# Mutational analysis of a nanobody designed against YmaF

The target is YmaF from Sporomusaceae.

Target sequence: MSEEQERKPGHEDNEGRRGVHVHGYNTLTEVADEHQHVIMGVSAPARLAEGSHIHRVRGRTSFHVDHWHWYDVLSGPAVAMPGGQHIHYFAGETSFDDNHTHDYSGVLGLSPDVMDDDCDDDKYYMMKPKYPKRD

Starting nanobody, numbered sequentially along the chain: QVQLVESGGGLVQPGGSLRLSCAASGSYSRILTAGWYRQAPGEQRESVASMLSNGQTNYADSVKGRFTISRDNAKNTVALQMNSLKPEDTAVYYCHALLALGRPPGNYWGQGTQVTVSS

Folding the sequences together gives this model.
């Protein structure tokens, strides 16, 4: 029950809060049944898979032509980008609704990489804002 | 199901070259991305190079200009040419593919191949 989780908030919160960053996304499905839907939103926080981090991407498509679809996939691993940032790719097939599905693919937008030389990332994110260096 | 098998790792001196290859086998759906990642002991797995299905490539800053990803659709393989190798490139290198369609869609990883750059 939720009450036992409240009794151990620090323990579970500390272990579950690593990699708290998220990514925004905005894409169109492929055309199916002569229409498209928008897939947009914010990913779930990062989670580790096989030594790399990934994000769950789920939600409802836009409502169009009198229906919507569900989408629910795991992204690919981080793809490094310039400036200490990264992206992820995601792809899948929507739920079957209104007698069809749509294929989709997209990009989880830029988010910062792990902090510089701090060995305790949880403390670093909670204690220090990131500002440009004054050189 | 898709299975990925890496080959081509080994021991090489600084400044040397290696070519890694990744062969995909089994039934598959559309591959959205394929690429290479590496992991040194005690570190997280990091992006090295990726290629989208349309041929667009992306490289980590630390390898740009030295490494080249390529794809051979006839042999269903993805390769990583590694030139001007440095000791910092020492790691286990993993092939990765993201499937857009199929059962199940998602991430597929090879078992890894060791690359060691040492004099």
């Amino acid at each position: 029950m939720s009450e036992e989780q409240e009794r151990k908030p620090g323990h579970e919160d500390n272990e579950g809060r690593r990699g708290v960053h998220v990514h925004g996304y905005n894409t169109l499905t492929e055309v199916a049944d002569e229409h498209q839907h928008v897939i947009m939103g914010v990913s779930a926080p990062a989670r580790l898979a096989e030594g790399s981090h990934i994000h769950r991407v789920r939600g409802r498509t836009s409502f169009h032509v009198d229906h919507w679809h569900w989408y629910d996939v795991l992204s690919g691993p981080a793809v490094a980008m310039p400036g200490g940032q990264h992206i992820h790719y995601f792809a899948g097939e929507t739920s079957f609704d209104d007698n069809h599905t749509h294929d989709y693919s997209g990009v989880l937008g830029l988010s910062p990489d792990v902090m510089d030389d701090d060995c305790d990332d949880d403390k670093y994110y909670m204690m220090k804002p990131k500002y440009p260096k004054r050189d | 199901q898709v299975q990925l098998v890496e080959s081509g790792g080994g021991l090489v001196q600084p400044g040397g070259s290696l070519r890694l290859s990744c062969a995909a086998s089994g039934s598959y759906s559309r591959i959205l991305t394929a690429g290479w990642y590496r992991q040194a002991p005690g570190e997280q797995r990091e992006s090295v190079a990726s290629m989208l299905s349309n041929g667009q490539t992306n490289y980590a800053d630390s390898v740009k200009g030295r490494f080249t990803i390529s794809r051979d659709n006839a042999k269903n393989t993805v390769a990583l040419q590694m030139n001007s190798l440095k000791p910092e490139d020492t790691a286990v290198y993993y092939c990765h593919a993201l499937l857009a369609l199929g059962r199940p869609p998602g991430n597929y990883w090879g078992q890894g191949t060791q690359v060691t750059v040492s004099s």

All structures and binding outcomes described here are computed, and none is measured.

## Step 1: N58T

Mutant N58T shows greatly diminished predicted binding. In the starting design, Asn58 of CDR2 rests against target Val79 and hydrogen-bonds to the backbone of Ala80. With threonine, no reliable complex is obtained. Its shorter, β-branched side chain may fit poorly against this target strand. The starting sequence remains the working design.

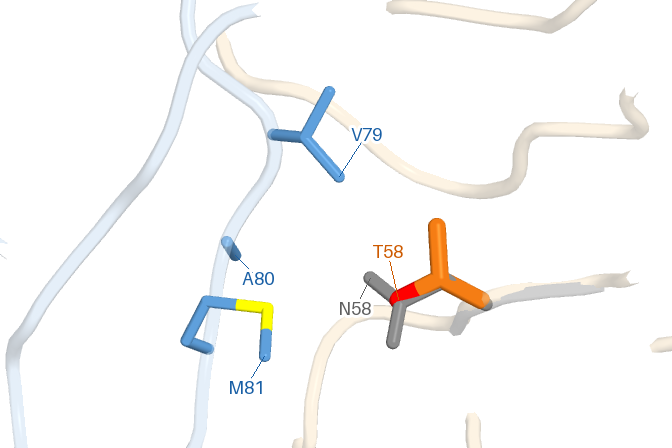
N58T superposed on the earlier pose near target Val79, Ala80 and Met81, with the old side chain gray, the new one orange and target residues blue. Each close-up shows one of several predicted models, with close polar atoms joined by dashes; the text follows the consensus of the predictions, so the two can differ.

## Step 2: N107E

The prediction for N107E is that binding falls sharply. Asn107, in CDR3, hydrogen-bonds to the backbone of Ser75 in a target loop, whereas the mutant has no dependable docking position. Glutamate is longer and cannot donate a hydrogen bond, and either difference could matter. Asn107 is retained.

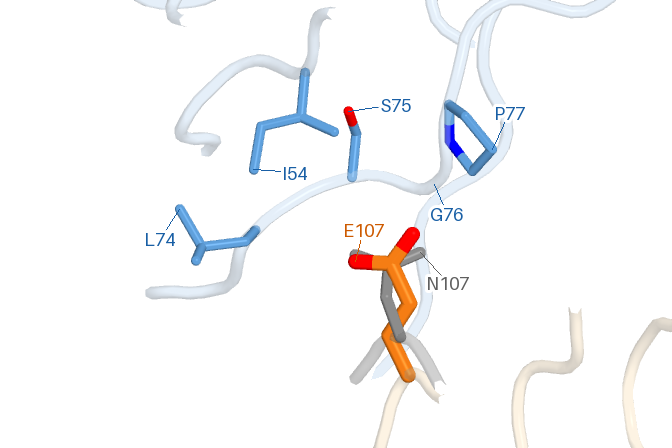
N107E superposed on the earlier pose near target Leu74, Ser75, Gly76 and Pro77.

## Step 3: L101Y

With L101Y, the nanobody is predicted to grip the target better. Leucine and tyrosine at this CDR3 position both pack against target Asp103, so the contacts do not explain the gain. One possibility is that a side chain with a polar group suits this acidic neighbor better than a pure hydrocarbon does. Tyr101 enters the working design.

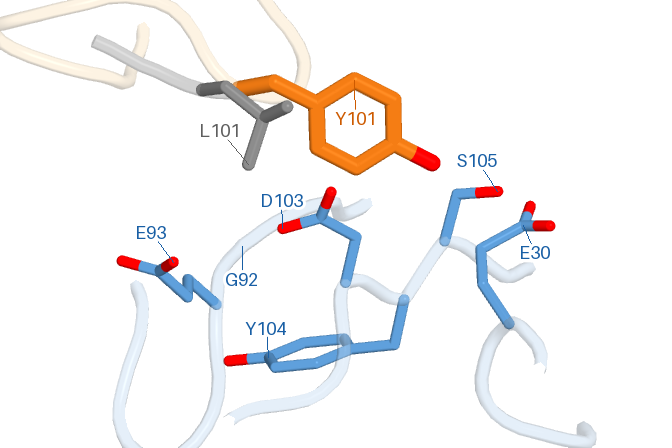
L101Y with target Gly92, Glu93, Asp103 and Tyr104.

## Step 4: N107Q

The net result of N107Q is much poorer predicted binding. Glutamine preserves the amide of the CDR3 asparagine that bonds to the backbone of target Ser75, but adds a methylene, and the mutant cannot be placed with confidence. Since this neutral residue fails as glutamate does, reach probably matters more than charge. The mutation is discarded.

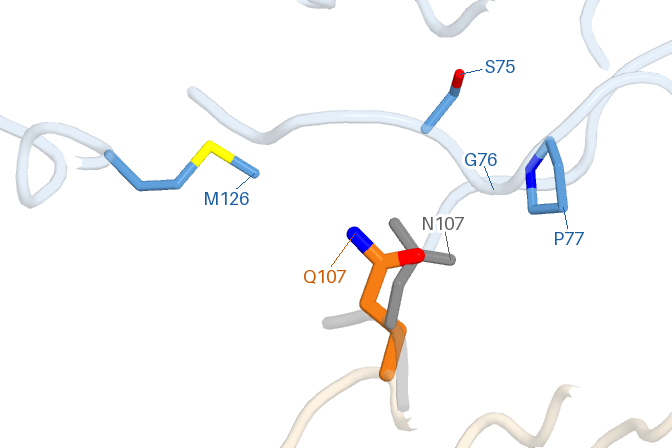
N107Q superposed on the earlier pose near target Ser75, Gly76 and Pro77.

## Step 5: L32I

Mutant L32I has diminished predicted binding. In the working design, Leu32 of CDR1 only grazes target Tyr89, Phe90, Ala91 and Ser105, while isoleucine packs on Ser105 alone. Elsewhere, binder Leu98 gains contact with target Ala91 and binder Asn58 leaves target Val79. Branching nearer the backbone may cover these strands less well, and leucine stays.

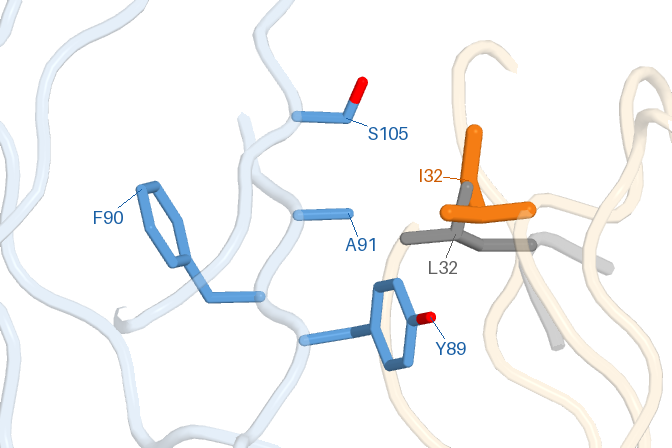
L32I with target Tyr89, Phe90, Ala91 and Ser105.

## Step 6: T33I

For T33I, the calculation indicates that binding is down. Thr33 of CDR1 lies against target Tyr89. Isoleucine keeps that contact and adds target Val107, but the nanobody now docks differently. The larger, wholly nonpolar side chain may not fit the original arrangement. Thr33 is kept.

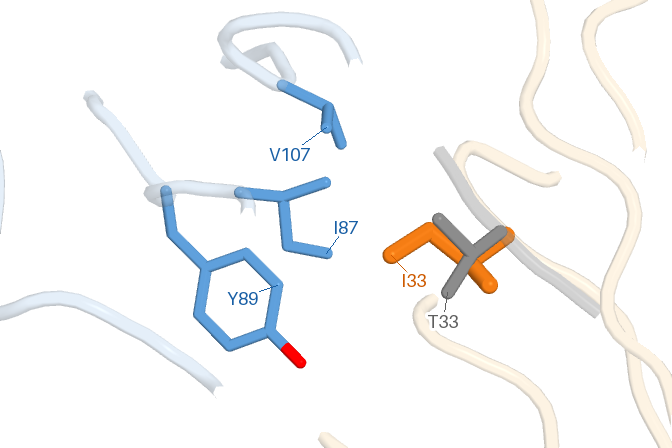
T33I with target Ile87, Tyr89 and Val107, the earlier binder superposed on the new pose.

## Step 7: L32Y and P105N

With L32Y and P105N together, the nanobody is expected to hold the target more tightly. In CDR1, Tyr32 packs against target Tyr89, Phe90, Ala91 and Ser105, which leucine only brushes. Position 105 of CDR3 makes no persistent contact as either proline or asparagine, and binder Arg45 stops packing on target Glu50.

A broad ring lying across the target's strands is a plausible source of the gain, but removing a proline could also relax CDR3, and the effects cannot be separated. Both mutations are carried forward.

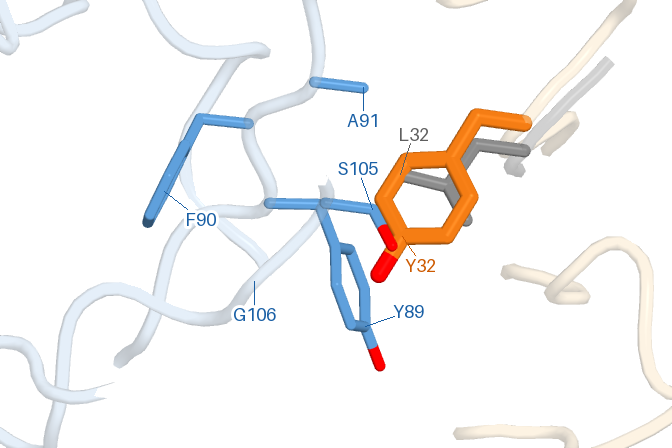
L32Y with target Tyr89, Phe90, Ala91, Ser105 and Gly106.

## Step 8: P104R

On balance, P104R leaves predicted binding essentially unaffected. Neither residue at this CDR3 position touches the target consistently, although nearby contacts shift. Binder Arg30 forms a salt bridge with target Asp103, and binder Asn105 meets target Val73. Binder Tyr32 exchanges target Tyr89 and Ser105 for Gly92, while binder Leu98 also leaves Tyr89. These changes appear to cancel, and the working design keeps Pro104.

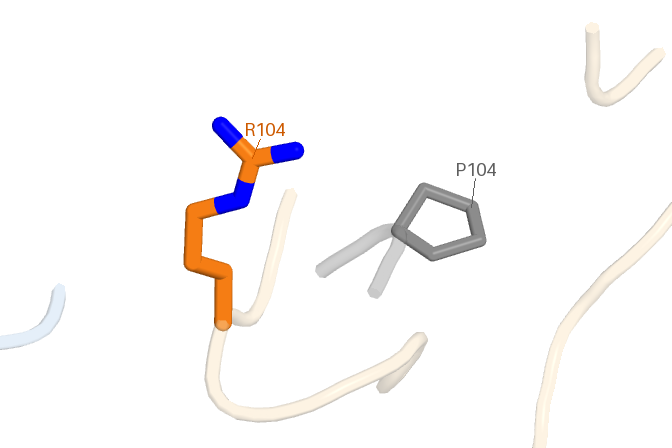
P104R, the earlier binder superposed on the new pose, with no target residue near enough to be drawn.

## Step 9: L98M and N107L

The double mutant L98M/N107L shows severely diminished predicted binding. Within CDR3, Leu98 packs on target Gly76, Tyr89 and Phe90, and Asn107 bonds to the backbone of target Ser75. The mutant yields no credible complex. Leucine cannot make the asparagine's hydrogen bond, which would fit the earlier results at 107, but the more flexible methionine may also contribute. Neither is adopted.

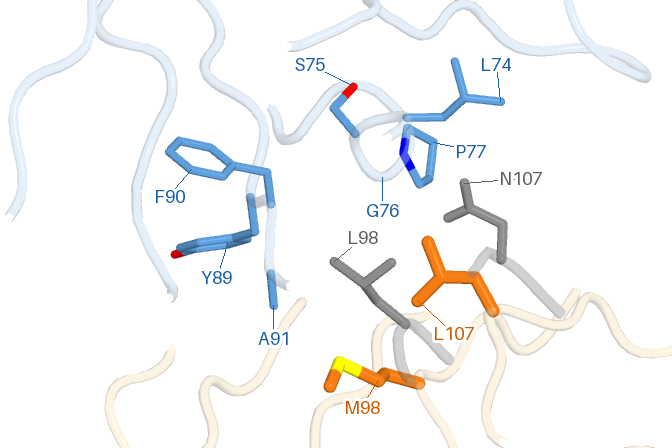
L98M and N107L superposed on the earlier pose near target Ser75, Gly76, Tyr89 and Phe90.

## Step 10: S50D

The prediction for S50D is a steep drop in binding. Ser50 of CDR2 sits at the margin of contact with target Val79 and Tyr89. Aspartate hydrogen-bonds to Tyr89, but in an altered binding pose. Burying a charge beside these largely nonpolar side chains probably costs more than the bond returns. Serine remains.

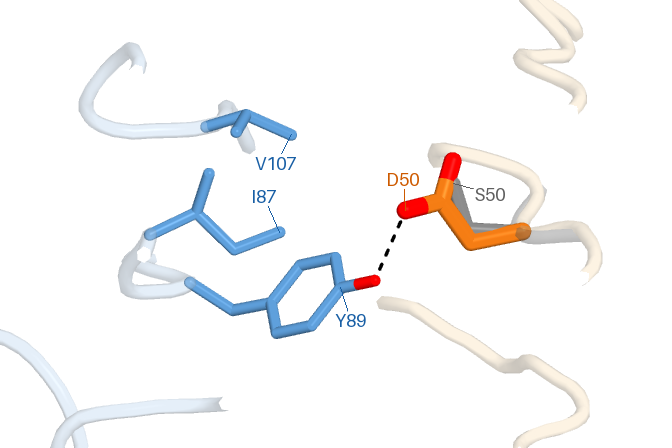
S50D with target Ile87, Tyr89 and Val107, the earlier binder superposed on the new pose.

## Step 11: Y101S

With Y101S, the nanobody's modelled grip on the target improves. By this stage Tyr101 packs on target Gly92, Asp103 and Tyr104, whereas serine only skims Gly92, Glu93 and Asp103. Further along CDR3, however, Pro104 gains a backbone-to-backbone hydrogen bond with target Leu74, and Asn105 packs on the same residue. Binder Arg45 also regains its packing on target Glu50.

The small side chain may let CDR3 settle against the target. Both tyrosine and serine improve on leucine, which suggests that a hydroxyl suits this site and that bulk is unnecessary. Ser101 joins the working design.

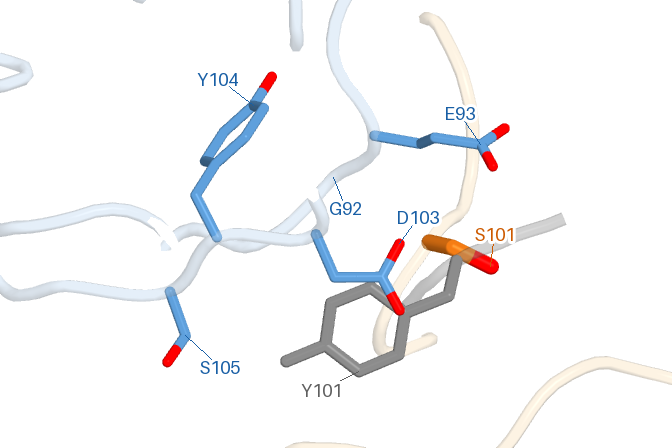
Y101S with target Gly92, Glu93, Asp103 and Tyr104.

## Step 12: P104R

In the present background, the net result of P104R is poorer predicted binding. Pro104 now has a backbone hydrogen bond to target Leu74, and arginine makes no lasting contact. Binder Tyr32 also loses target Tyr89 and Phe90, and binder Asn58 loses target Val79. The mutation is neutral in step 8, before that bond exists, so proline's rigidity probably matters once this part of CDR3 engages the target. Pro104 stays.

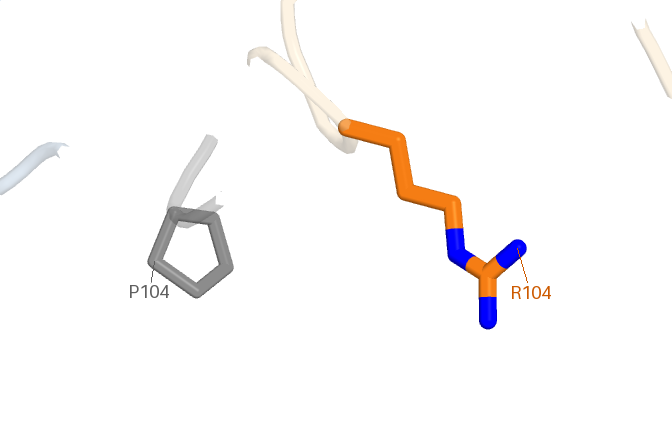
P104R, the earlier binder superposed on the new pose, with no target residue within drawing range.

## Step 13: N58S and P104L

Mutant N58S/P104L has diminished predicted binding. In CDR2, Ser58 hydrogen-bonds to the backbone of target Ala80, in place of asparagine's packing on Val79. In CDR3, Leu104 lacks proline's bond to target Leu74. Binder Asn105 also leaves Leu74, while binder Leu98 and Tyr32 lose target Gly76 and Phe90, respectively. The loosening of CDR3 resembles step 12, although neither mutation can be blamed alone. Both are set aside.

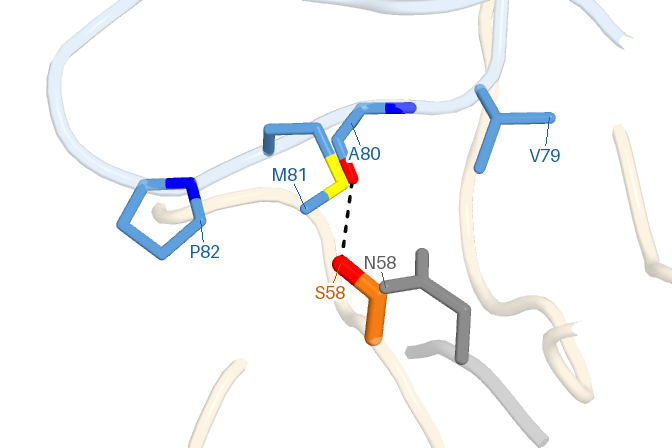
N58S with target Val79, Ala80, Met81 and Pro82.

## Step 14: N58F

For N58F, computed binding is down. Phenylalanine retains the CDR2 asparagine's contact with target Val79 and extends to Met81, but framework Tyr37 of the binder loses its hydrogen bond to the backbone of target Pro77. The ring suits its nonpolar neighbors chemically, yet its bulk may displace the adjoining framework. The working design keeps Asn58.

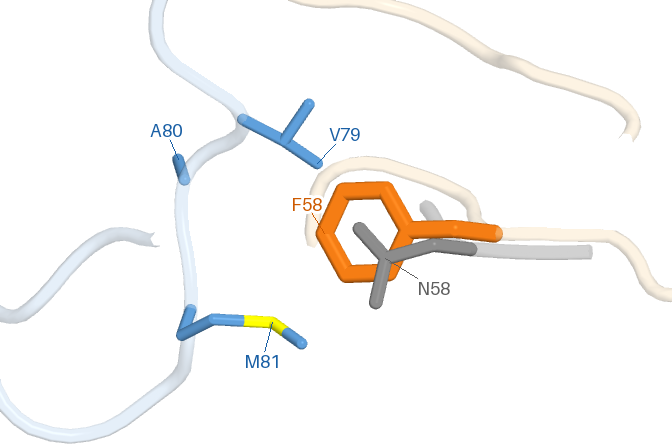
N58F with target Val79, Ala80 and Met81.

## Step 15: S50G and G102T

With S50G and G102T, the nanobody is predicted to hold the target less well. Gly50 in CDR2 gives up serine's faint contact with target Val79 and Tyr89. Thr102 in CDR3 packs on target Glu93, where glycine has no steady partner.

Binder Trp109 gains a hydrogen bond to target Glu50, but packing is lost between binder Arg45 and Glu50, binder Ser47 and target Val79, and binder Tyr32 and target Phe90. Adding or removing a glycine changes backbone freedom, so either mutation could be responsible. Neither is kept.

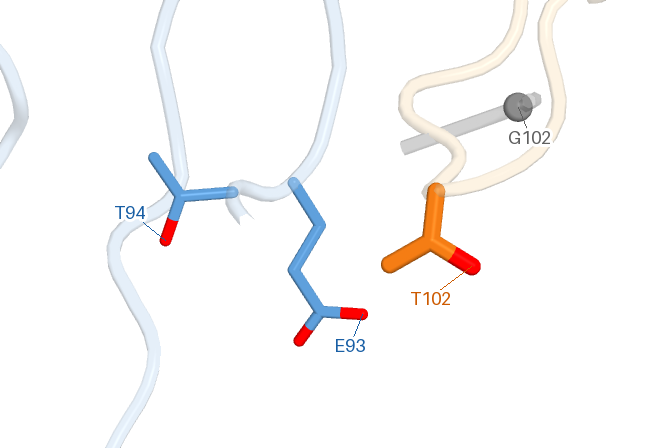
G102T with target Glu93 and Thr94, the earlier binder superposed on the new pose.

## Step 16: S50N

Overall, S50N leaves predicted binding about the same. Serine at this CDR2 position lightly touches target Val79 and Tyr89, and asparagine only Val79. Binder Tyr37 loses its hydrogen bonds to the backbone of target Pro77 and Ala78 without an evident penalty, which cautions against reading too much into the similar loss in step 14. Asparagine is close to aspartate in size, so charge is the likely problem in step 10. Ser50 is retained.

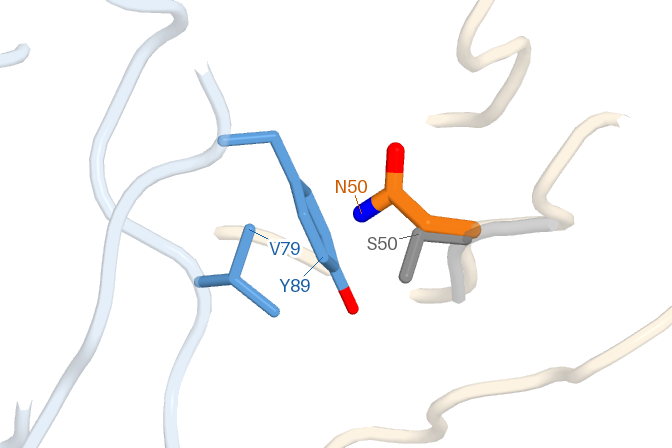
S50N with target Val79 and Tyr89.

## Step 17: S50K and P104F

Mutant S50K/P104F shows greatly diminished predicted binding, and no trustworthy pose emerges. Lysine brings a long, charged side chain to CDR2, where serine lies close to target Val79 and Tyr89. Phenylalanine replaces the CDR3 proline whose backbone bonds to target Leu74. Earlier steps give reason to suspect both changes, and their shares are unresolved. The working design is unchanged.

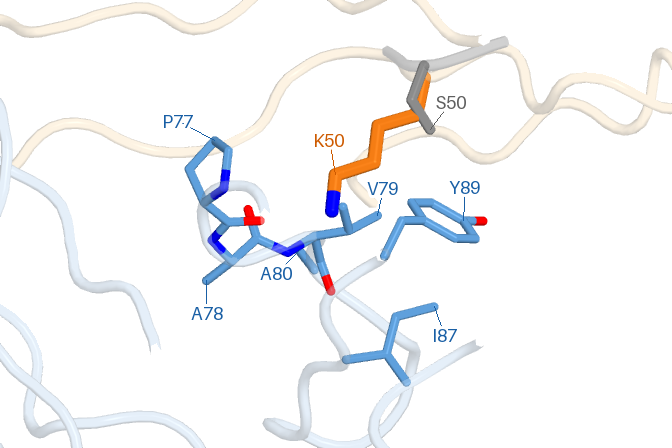
S50K superposed on the earlier pose near target Pro77, Val79, Ile87 and Tyr89.

## Step 18: N107W

The prediction for N107W is that binding falls heavily. A large indole replaces the compact CDR3 amide that bonds to the backbone of target Ser75, and the complex can no longer be modelled with confidence. As with the other replacements here, the side chain probably cannot reproduce asparagine's short-range hydrogen bond. The mutation is not adopted.

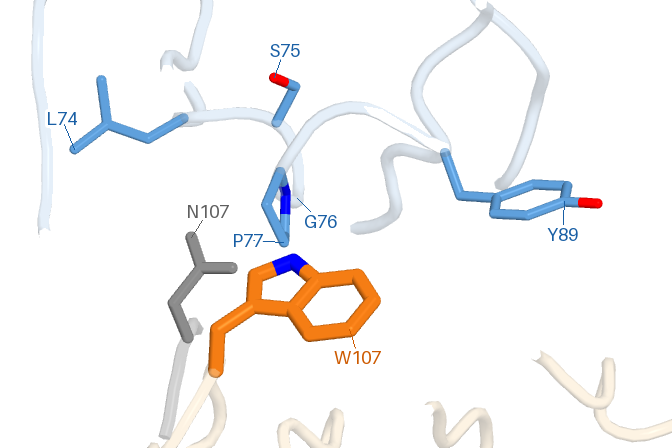
N107W superposed on the earlier pose near target Leu74, Ser75, Gly76, Pro77 and Tyr89.

## The final design and what YmaF asks of a binder

The best design is that of step 11, which differs from the start by L32Y, L101S and P105N. Its interface is modelled with confidence, and its predicted binding is far better than that of the starting nanobody.

Final sequence: QVQLVESGGGLVQPGGSLRLSCAASGSYSRIYTAGWYRQAPGEQRESVASMLSNGQTNYADSVKGRFTISRDNAKNTVALQMNSLKPEDTAVYYCHALLASGRPNGNYWGQGTQVTVSS

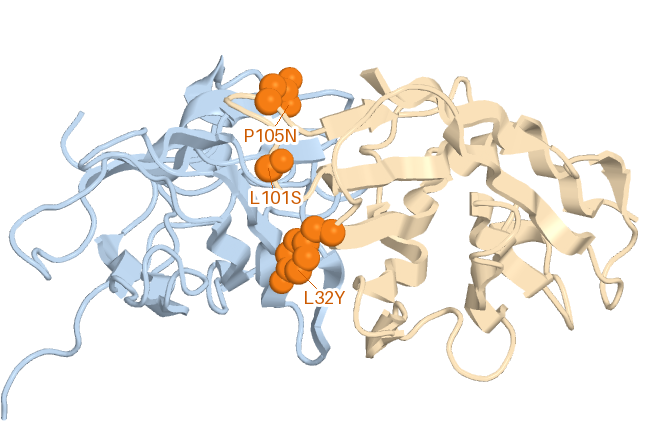
The final complex, with the target pale blue, the binder pale orange and the side chains that differ from the start as orange spheres.

The predictions favor a binder that covers the target's strand surface around Tyr89 and Phe90. A broad aromatic at binder position 32 appears to suit it, although Tyr32 is tested only alongside Asn105. Binder Thr33, Leu52 and Leu98 complete the packing around Tyr89. Isoleucine at 32 or 33 is disfavored.

Along the target segment from Leu74 to Ala80, the predictions favor precisely placed backbone hydrogen bonds. Asparagine at binder position 107 is the clearest requirement, since every variant lacking it loses a reliable pose. Position 104 favors proline once its backbone engages Leu74, and position 58 favors asparagine against Val79. In the binder's framework, Tyr37 and Ser47 bond to this segment's backbone, Arg45 engages target Glu50 and Gly51, and Trp109 joins His96 of CDR3 against target Pro77. These positions are not varied, so their preferences remain untested.

Binder position 101 does best with a small polar residue, and position 50 with a small, uncharged polar one. The changes to avoid are a charge at 50, a longer or nonpolar side chain at 107, and β-branching or bulk at 58. An added local contact is not sufficient in itself, since T33I, S50D and N58F each make one and are all predicted to bind less well.